# A nanobody on the loops and strands of a cupin domain

The surface covered by this nanobody comprised a proline-rich loop, a neighbouring strand with the turn that followed it, and a patch bearing tryptophan and lysine. It belonged to an (S)-ureidoglycine aminohydrolase cupin domain-containing protein from Stappiaceae. The structures and binding outcomes described here were all predictions, with no affinity measurements behind them.

Target sequence: MANTKEQEMHTKSASPTGTHLKLRFVNDMIDKDQLEPAPIRPAWILEGNPEAKGKQLAGHKFGWGDATHWSCTAGKFQWQYGWDESVMFLEGEVTITDENGNVYVGTPGTFLFFPAGTTAVWEVPTYIRKLAFNQKPVPWYLHYQSRIIERLKGAMPGGLR

Starting nanobody: QVQLVESGGGSVQAGGSLRLSCVASGDTSSLKVFGWFRQAPGKEREGVAALNSQLDRTYYADSVKGRFTVSLDNAKNTVYLQMNSLKPEDTALYYCAADYLLHGDPYDPASYAYWGQGTQVTVSA

Predicted starting complex, target first:
């Protein structure tokens, strides 16, 4: 009888698939030729026919943040920020006006931060390309929960004593 | 621009299965993010499952994890929701949503620009 016993275990270890769930580093190119069409919502377009493109580079495991490479051609539009957005401009020029009428000029190397709950008007004379990082705003109850946990760690008998 | 049409809804006994389909038409070649939402009578619309094909990532509400599977067939421009082990609390109108980029929380309806009209799923005890 040719009985080759299965040498494979039904389970490999106490955490076999768990190690495959570890977060991995993202290594991607910031290559504008990899950008794909990502039209701006028509209701946000104020002037012209701005043609936006984008590529998401990375995202939080639970969808609480992302990193996006983005570009847009000439036009004027209003953007509404549901999340905090940090932007580094890579190429081109943009003029951005906030709700109070303050004007910001984005050129390569410029950083701009858009708080959640705000809007901005973008005017792109020819072309703009950016790298953007978006973060879901922390709800007040999660903020206070984290502060309580910090206090409990500091008060634990084995920690500081 | 983009139109989404759901199908595959119906009535089923608890423990049964259904597969919902969402066919996208129009300017679909660059759609990358797809979501399934549901709304039961008297309740708010809630995110059930989502797929970001650009990041090769899926998301599931805790209430459906392990029972529902979202998938994409690029050749047919069709997103599927395979629903197994259905429960009466899964009874709802199910909506497909899509966008070119994920603009926020994958479970938030505001993150998606395009929507279907919905397909009814009824699960009897």
């Amino acid at each position: 009888m040719a009985n080759t016993k299965e040498q494979e275990m039904h389970t490999k270890s106490a955490s076999p698939t768990g190690t495959h769930l570890k977060l991995r580093f993202v290594n991607d190119m910031i290559d504008k030729d990899q950008l794909e069409p990502a039209p701006i919502r028509p209701a946000w377009i104020l002037e012209g026919n701005p043609e936006a493109k984008g590529k998401q580079l990375a995202g939080h495991k639970f969808g609480w943040g992302d990193a996006t490479h983005w570009s847009c051609t000439a036009g004027k539009f209003q953007w509404q920020y549901g999340w905090d957005e940090s932007v580094m401009f890579l190429e081109g020029e943009v003029t951005i006006t906030d709700e109070n009428g303050n004007v910001y000029v984005g050129t390569p190397g410029t950083f701009l931060f858009f708080p959640a709950g705000t809007t901005a008007v973008w005017e792109v004379p020819t072309y703009i390309r950016k790298l953007a990082f978006n973060q879901k705003p922390v709800p007040w109850y999660l903020h206070y929960q984290s502060r309580i946990i910090e206090r409990l760690k500091g008060a634990m008998p084995g920690g500081l004593r | 621009q983009v139109q989404l049409v759901e199908s595959g809804g119906g009535s089923v006994q608890a423990g049964g299965s259904l597969r919902l389909s969402c066919v996208a038409s129009g300017d679909t070649s660059s759609l990358k993010v797809f979501g399934w939402f549901r709304q039961a009578p008297g309740k708010e619309r809630e995110g059930v499952a989502a797929l970001n094909s650009q990041l090769d990532r899926t998301y599931y509400a805790d209430s459906v994890k392990g029972r529902f599977t979202v998938s994409l067939d690029n050749a047919k421009n069709t997103v599927y929701l395979q629903m197994n082990s259905l429960k009466p609390e899964d009874t709802a109108l199910y909506y497909c949503a899509a966008d070119y980029l994920l603009h926020g929380d994958p479970y938030d309806p505001a993150s998606y620009a395009y929507w279907g009209q919905g397909t009814q799923v009824t699960v009897s005890a």

Numbering runs sequentially along each chain, without an antibody scheme. Initially, the binder's CDR1 met target Glu36 and Pro37, CDR2 followed the target from Lys55 to Phe62, and CDR3 spanned target Ala38, Arg41, Trp79 and Lys136. Each design changed the template, meaning the best binder so far, and was compared with it.

## The Pro37 loop and the Gln56 strand

With S30T and Q54E, the binder's predicted hold on the target tightened. In a shifted pose, CDR1's Thr30 kept serine's contact with target Pro37, added a hydrogen bond to its backbone and reached target Glu36. CDR2's Glu54, like glutamine, lay against target Lys55 and Gln56 and bonded to the latter's backbone. Its negative charge may have suited the lysine, although no salt bridge appeared. The pair became the template.

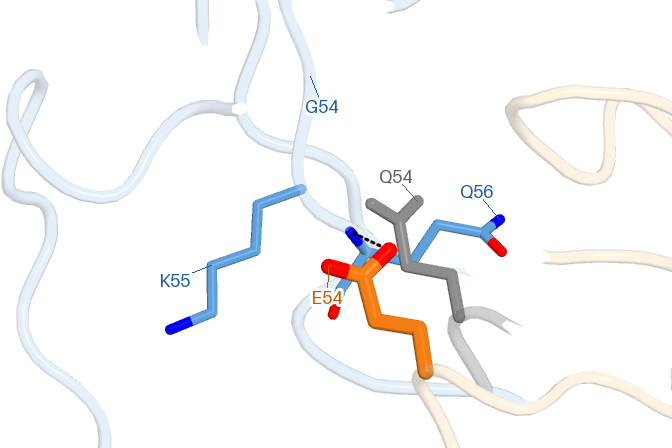
Q54E beside target Gly54, Lys55 and Gln56, with the old side chain gray, the new one orange and target residues blue. Throughout, dashed lines are the polar contacts of just the one model drawn; the discussion ignores those that don't recur across predictions.

With L55R and Y107N, predicted affinity fell sharply. No reliable binding arrangement emerged. The binder's Leu55 had rested on target Gln56 and Ala58, while its Tyr107 had made no consistent contact. Losing the nonpolar leucine was the more obvious liability, but the two changes could not be separated.

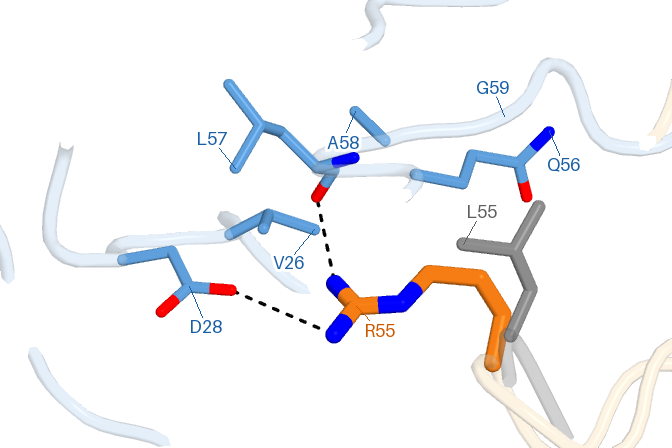
L55R with target Asp28 and the stretch from Gln56 to Gly59.

Between the template and the design carrying V33I and S111A, neither was the better predicted binder. Binder residue 33 only grazed target Gln56 either way. The pose shifted and CDR3's Ala111 made a backbone hydrogen bond to target Arg41, which serine had merely brushed, but the template was retained.

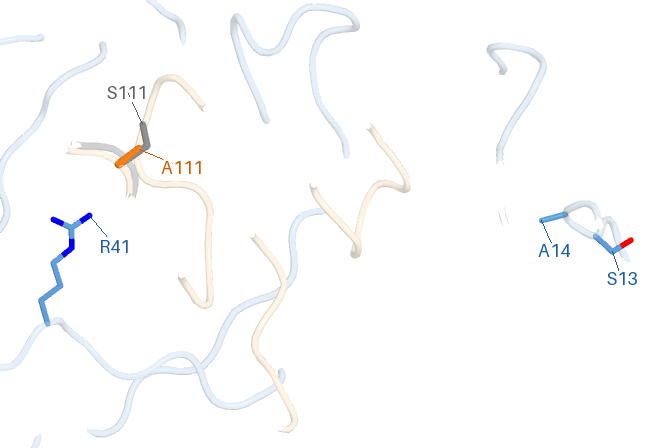
S111A near target Ser13, Ala14 and Arg41.

For T30Q with Y107F, the predicted outcome was a loss of affinity. The binder's Gln30 still covered target Glu36 and Pro37, but the backbone hydrogen bond disappeared, perhaps because the longer side chain misplaced its polar end. Binder Phe107 found no lasting partner, and a new contact between binder Asp105 and target Trp83 in the shifted pose did not compensate.

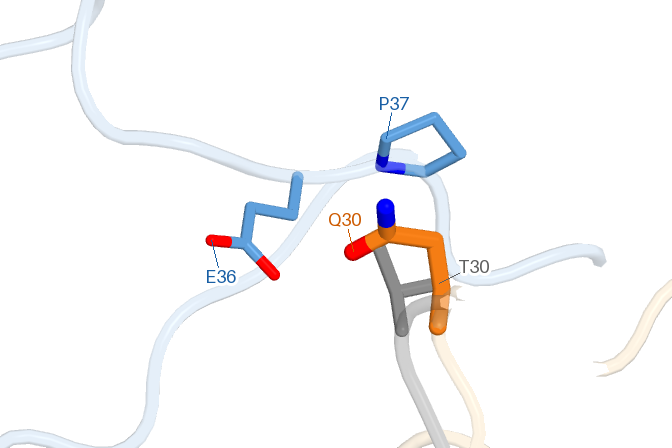
T30Q beside target Glu36 and Pro37.

Together, T30F and P106G greatly lowered predicted affinity. The complex could not be modelled with confidence. Phenylalanine lacked the hydroxyl of binder Thr30, while glycine may have loosened CDR3 where its Pro106 had lightly touched target Gly63. Either could have been responsible.

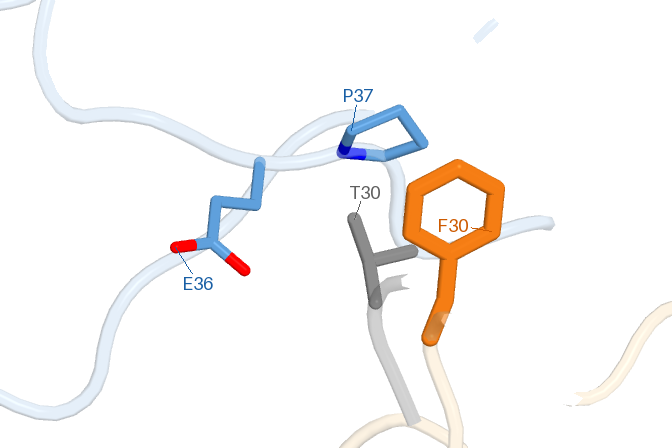
T30F with target Glu36 and Pro37.

## CDR2 and the Gly59 turn

With V33I, R57Q and Y107F, the modelled grip tightened. CDR2's Arg57 had bonded to the backbone of target Gly59 and His60, and glutamine kept only the Gly59 bond. Binder residues 33 and 107 remained marginal, but the pose moved, bringing binder Tyr59 onto target Lys61 and binder Leu102 onto target Trp83. Shedding a positive charge near that lysine may have helped, though R57Q was never tested alone. All three changes were carried forward.

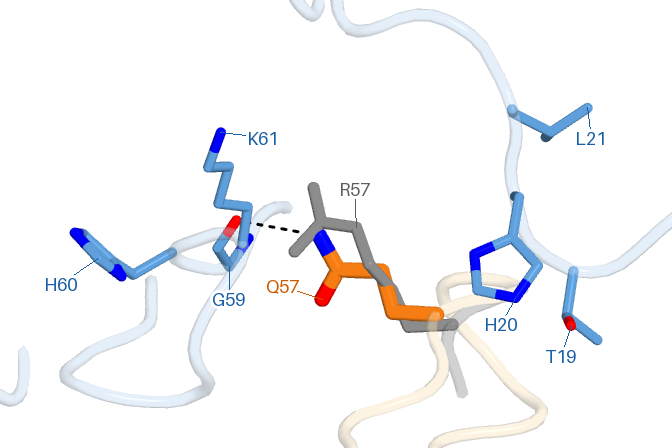
R57Q near target Gly59, His60 and Lys61.

With T30V and E54Q, computed affinity dropped steeply. Valine resembles threonine in shape but has no hydroxyl, and binder Val30 lost steady contact with the target, suggesting that the hydrogen bond had anchored CDR1. Binder Gln54 kept glutamate's contacts without its charge. As the pose shifted, CDR3 traded contacts, including those of its Leu102 with target Trp83 and its Ala113 with target Arg41.

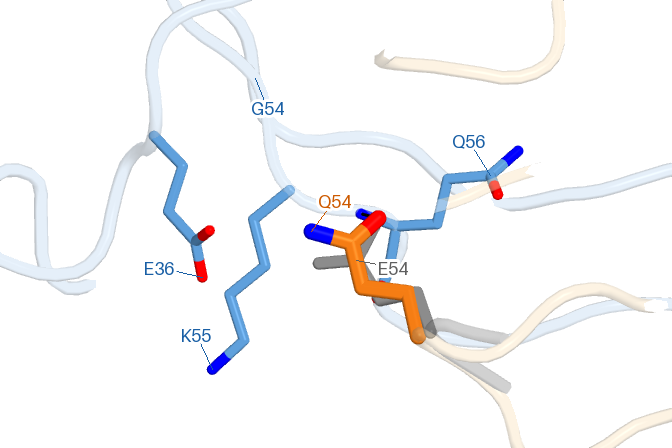
E54Q with target Glu36, Lys55 and Gln56.

## CDR3 from Ala38 to Arg41

Against the design with Y100L and A113D, the template was by far the better predicted binder. The variant had no dependable pose. Binder Tyr100 had covered target Ala38 and Pro39, a natural setting for an aromatic ring, and binder Ala113 had sat against target Arg41. Offering that arginine an acid did not rescue the pair.

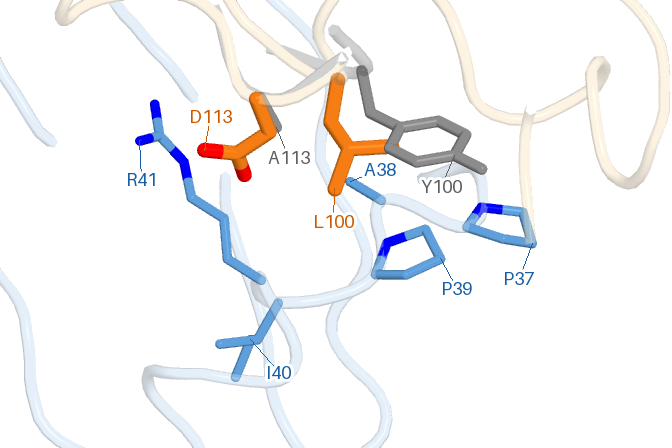
A113D and Y100L, laid onto the template's pose, with target Pro37 to Arg41.

For L51Y with L101F, the prediction was a large loss of affinity. Binder Leu51 had made no stable contact, whereas tyrosine reached target Pro16 in an altered pose. Binder Leu101 had touched target Ala38, Gly54 and Gln56, but phenylalanine kept only Ala38. The binder's Leu102 also left target Trp83.

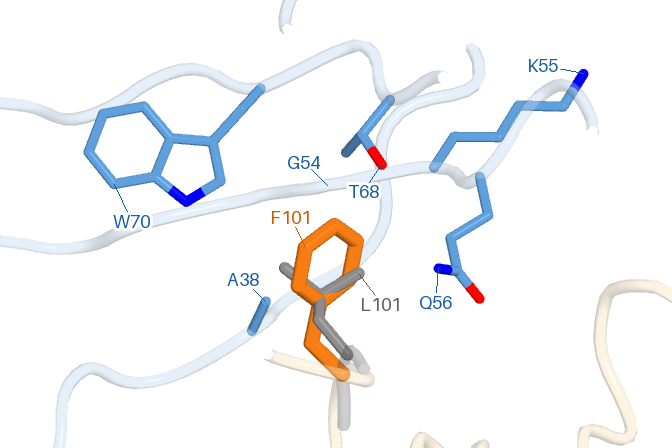
L101F among target Ala38, Gly54, Gln56 and Trp70.

The combination of E54R, L102H and A113L lowered predicted affinity severely. Binder Arg54 gained a salt bridge to target Asp28 but brought positive charge close to target Lys55. Binder His102 gave up leucine's contact with target Trp83, and binder Leu113 scarcely reached target Arg41. Despite new contacts at binder His103, the Thr30 hydrogen bond to the target was lost, and no single cause stood out.

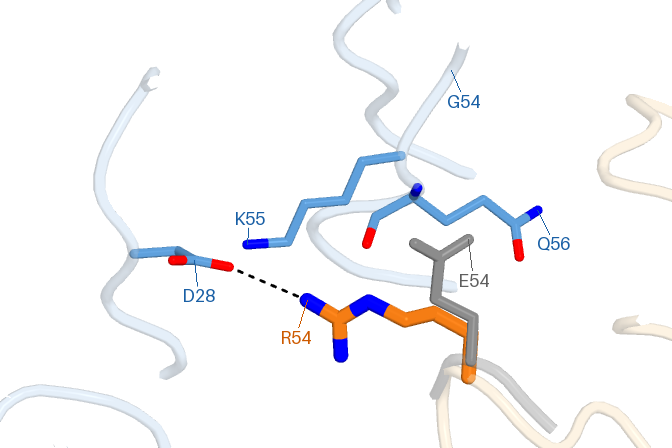
E54R with target Asp28, Lys55 and Gln56.

With L101F and Y112F, the predicted hold was essentially unchanged. Binder Phe101 kept target Ala38 and exchanged Gly54 and Gln56 for Trp70, while binder residue 112 still only skimmed target Arg41. Binder His103 gained target Arg41 and Trp44, but the template stayed. Tolerance of phenylalanine here pointed to L51Y, or that particular pairing, as the source of the earlier loss.

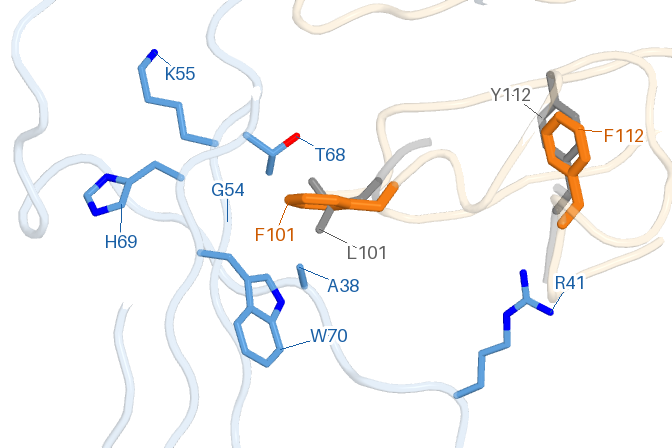
L101F and Y112F with target Ala38, Arg41 and Trp70.

## The Gly59 to Gly63 stretch and the adjoining strand

With Q57N and A113L, predicted affinity fell a long way. Binder Asn57, one methylene shorter than glutamine, lost the hydrogen bond to target Gly59. Binder Leu113 still met target Arg41, but the pose changed and binder Thr30 came away from target Pro37. The extra bulk at 113 may have displaced the binder.

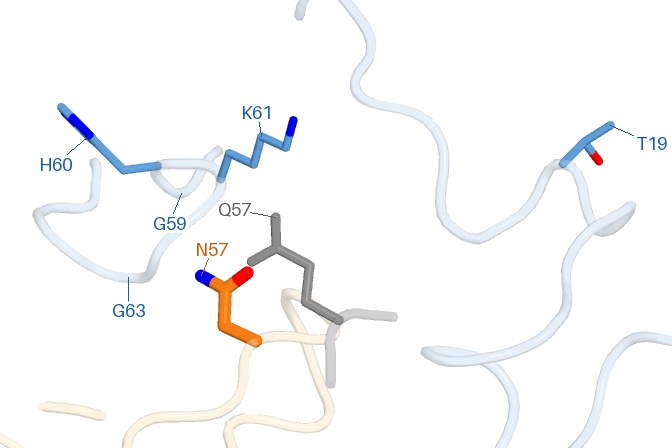
Q57N beside target Gly59, His60, Lys61 and Gly63.

Of the template and the design with Y59R and A110D, the better predicted binder was the new design. CDR2's Tyr59 had lain across target Lys61, Phe62 and Gly63, whereas arginine rested on Phe62 and hydrogen-bonded to its backbone. CDR3's Asp110 kept alanine's backbone bond to target Arg41 and may have added favourable charge. Binder Glu54 gained a bond to target Gln56, and binder His103 reached target Arg41 and Trp44, though both gains had also appeared without benefit alongside L101F and Y112F. This pair became the template.

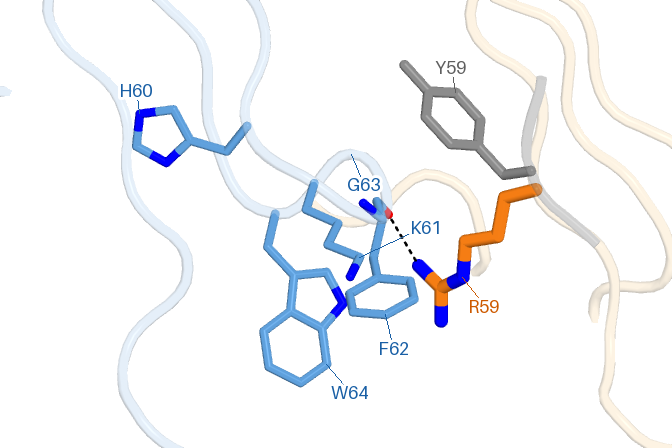
Y59R along target His60 to Trp64.

For I33V, L55N and Y112F, the computed result was a major loss of affinity. Binder Asn55 replaced leucine's packing on target Gln56 and Ala58 with a hydrogen bond to Gln56, while binder Glu54 lost one of its bonds to that residue. Binder residues 33 and 112 were peripheral before and after, making the missing leucine the likeliest cause.

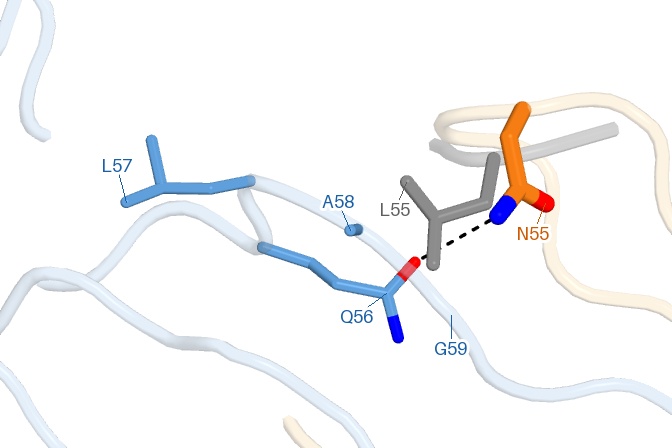
L55N beside target Gln56 to Gly59.

Combined, Q57N, R59Y and A113L sharply reduced predicted affinity. Binder Tyr59 touched target Gly63 but lacked arginine's bond to target Phe62. Binder residue 57 stayed in faint contact, and binder Leu113 remained on target Arg41. The pose shifted and, as in every design containing A113L, binder Thr30 lost its bond to target Pro37.

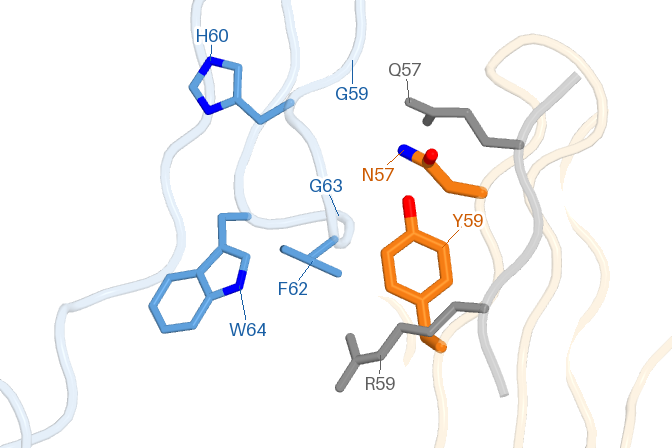
Q57N and R59Y near target Gly59, His60, Phe62 and Gly63.

## The length of CDR3

With L101V and S111E, the predicted hold loosened greatly. No trustworthy complex was obtained. Valine may have been too short to replace binder Leu101 on target Ala38. Binder Ser111 had bonded to target Arg41 through the backbone, and the contacts did not reveal whether glutamate disturbed this.

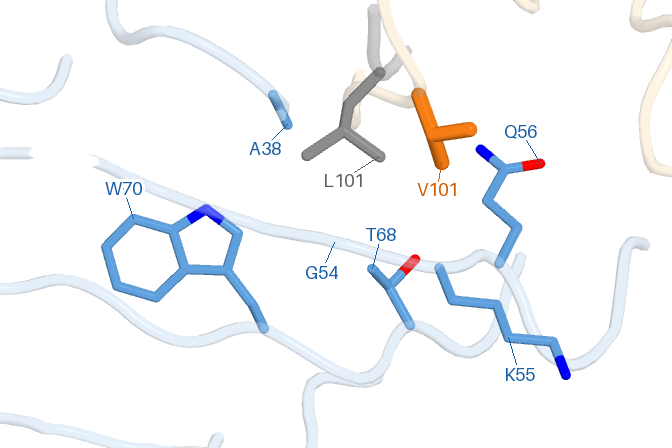
L101V with target Ala38, Gly54, Gln56 and Trp70.

With D27Y, L55D and G104W, predicted affinity fell drastically. The binder's placement was again uncertain. Binder Asp27 had been in slight contact with target Pro39, and binder Gly104 with target Gly63, Gly82 and Trp83, where a large ring might not fit. Aspartate also removed the binder's Leu55 packing, so several explanations remained open.

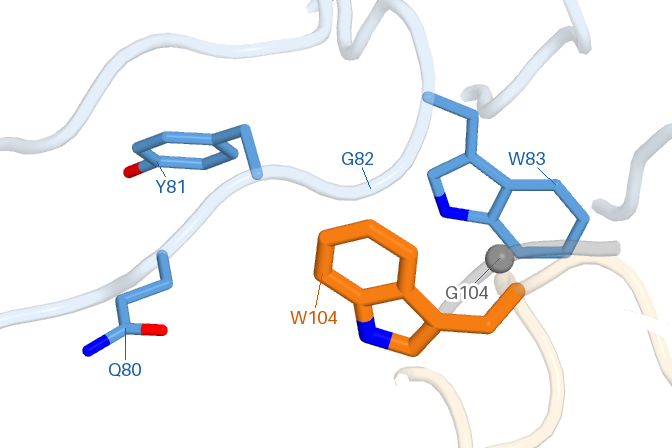
G104W, laid onto the template's pose, with target Gln80 to Trp83.

## What the target surface favoured

The best design combined S30T, V33I, Q54E, R57Q, Y59R, Y107F and A110D. It had a confidently modelled interface and was predicted to bind far better than the starting nanobody.

Final nanobody: QVQLVESGGGSVQAGGSLRLSCVASGDTSTLKIFGWFRQAPGKEREGVAALNSELDQTRYADSVKGRFTVSLDNAKNTVYLQMNSLKPEDTALYYCAADYLLHGDPFDPDSYAYWGQGTQVTVSA

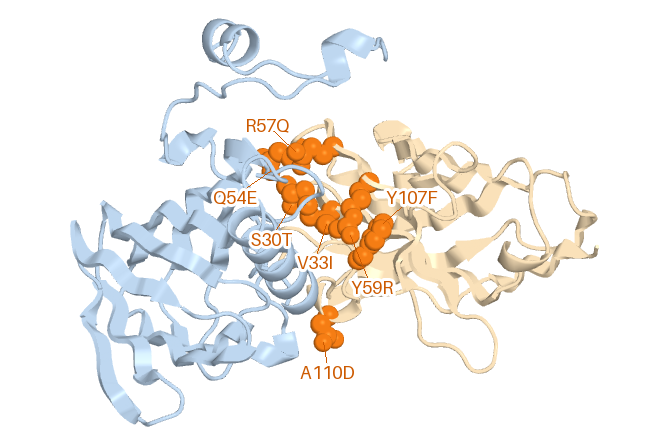
The final complex, with the target pale blue, the binder pale orange and side chains that differ from the start shown as orange spheres.

Because changes always came in groups, individual preferences remained inferences. The predictions favoured short polar threonine at binder position 30, bonded to the backbone of target Pro37, with binder Lys32 pairing with target Glu36. In CDR2, they favoured glutamate at 54 beside target Lys55 and Gln56, nonpolar leucine at 55 over target Ala58, glutamine at 57 and arginine at 59 against target Phe62.

In CDR3, the favoured arrangement placed aromatic Tyr100 and a large hydrophobic residue at 101 on target Ala38, Leu102 on target Trp83, and His103 against target Trp44 and Trp79. Binder Asp99 and Asp105 formed salt bridges with target Arg41 and Lys136, respectively. That arginine also drew backbone bonds from binder residues 110 and 111 and lay against the binder's small Ala113.

The predictions argued against designs with bulky or nonpolar residues at binder position 30, positive charge at 54, polar replacements at 55 or larger side chains at 113. New contacts offered little when the existing anchors were lost.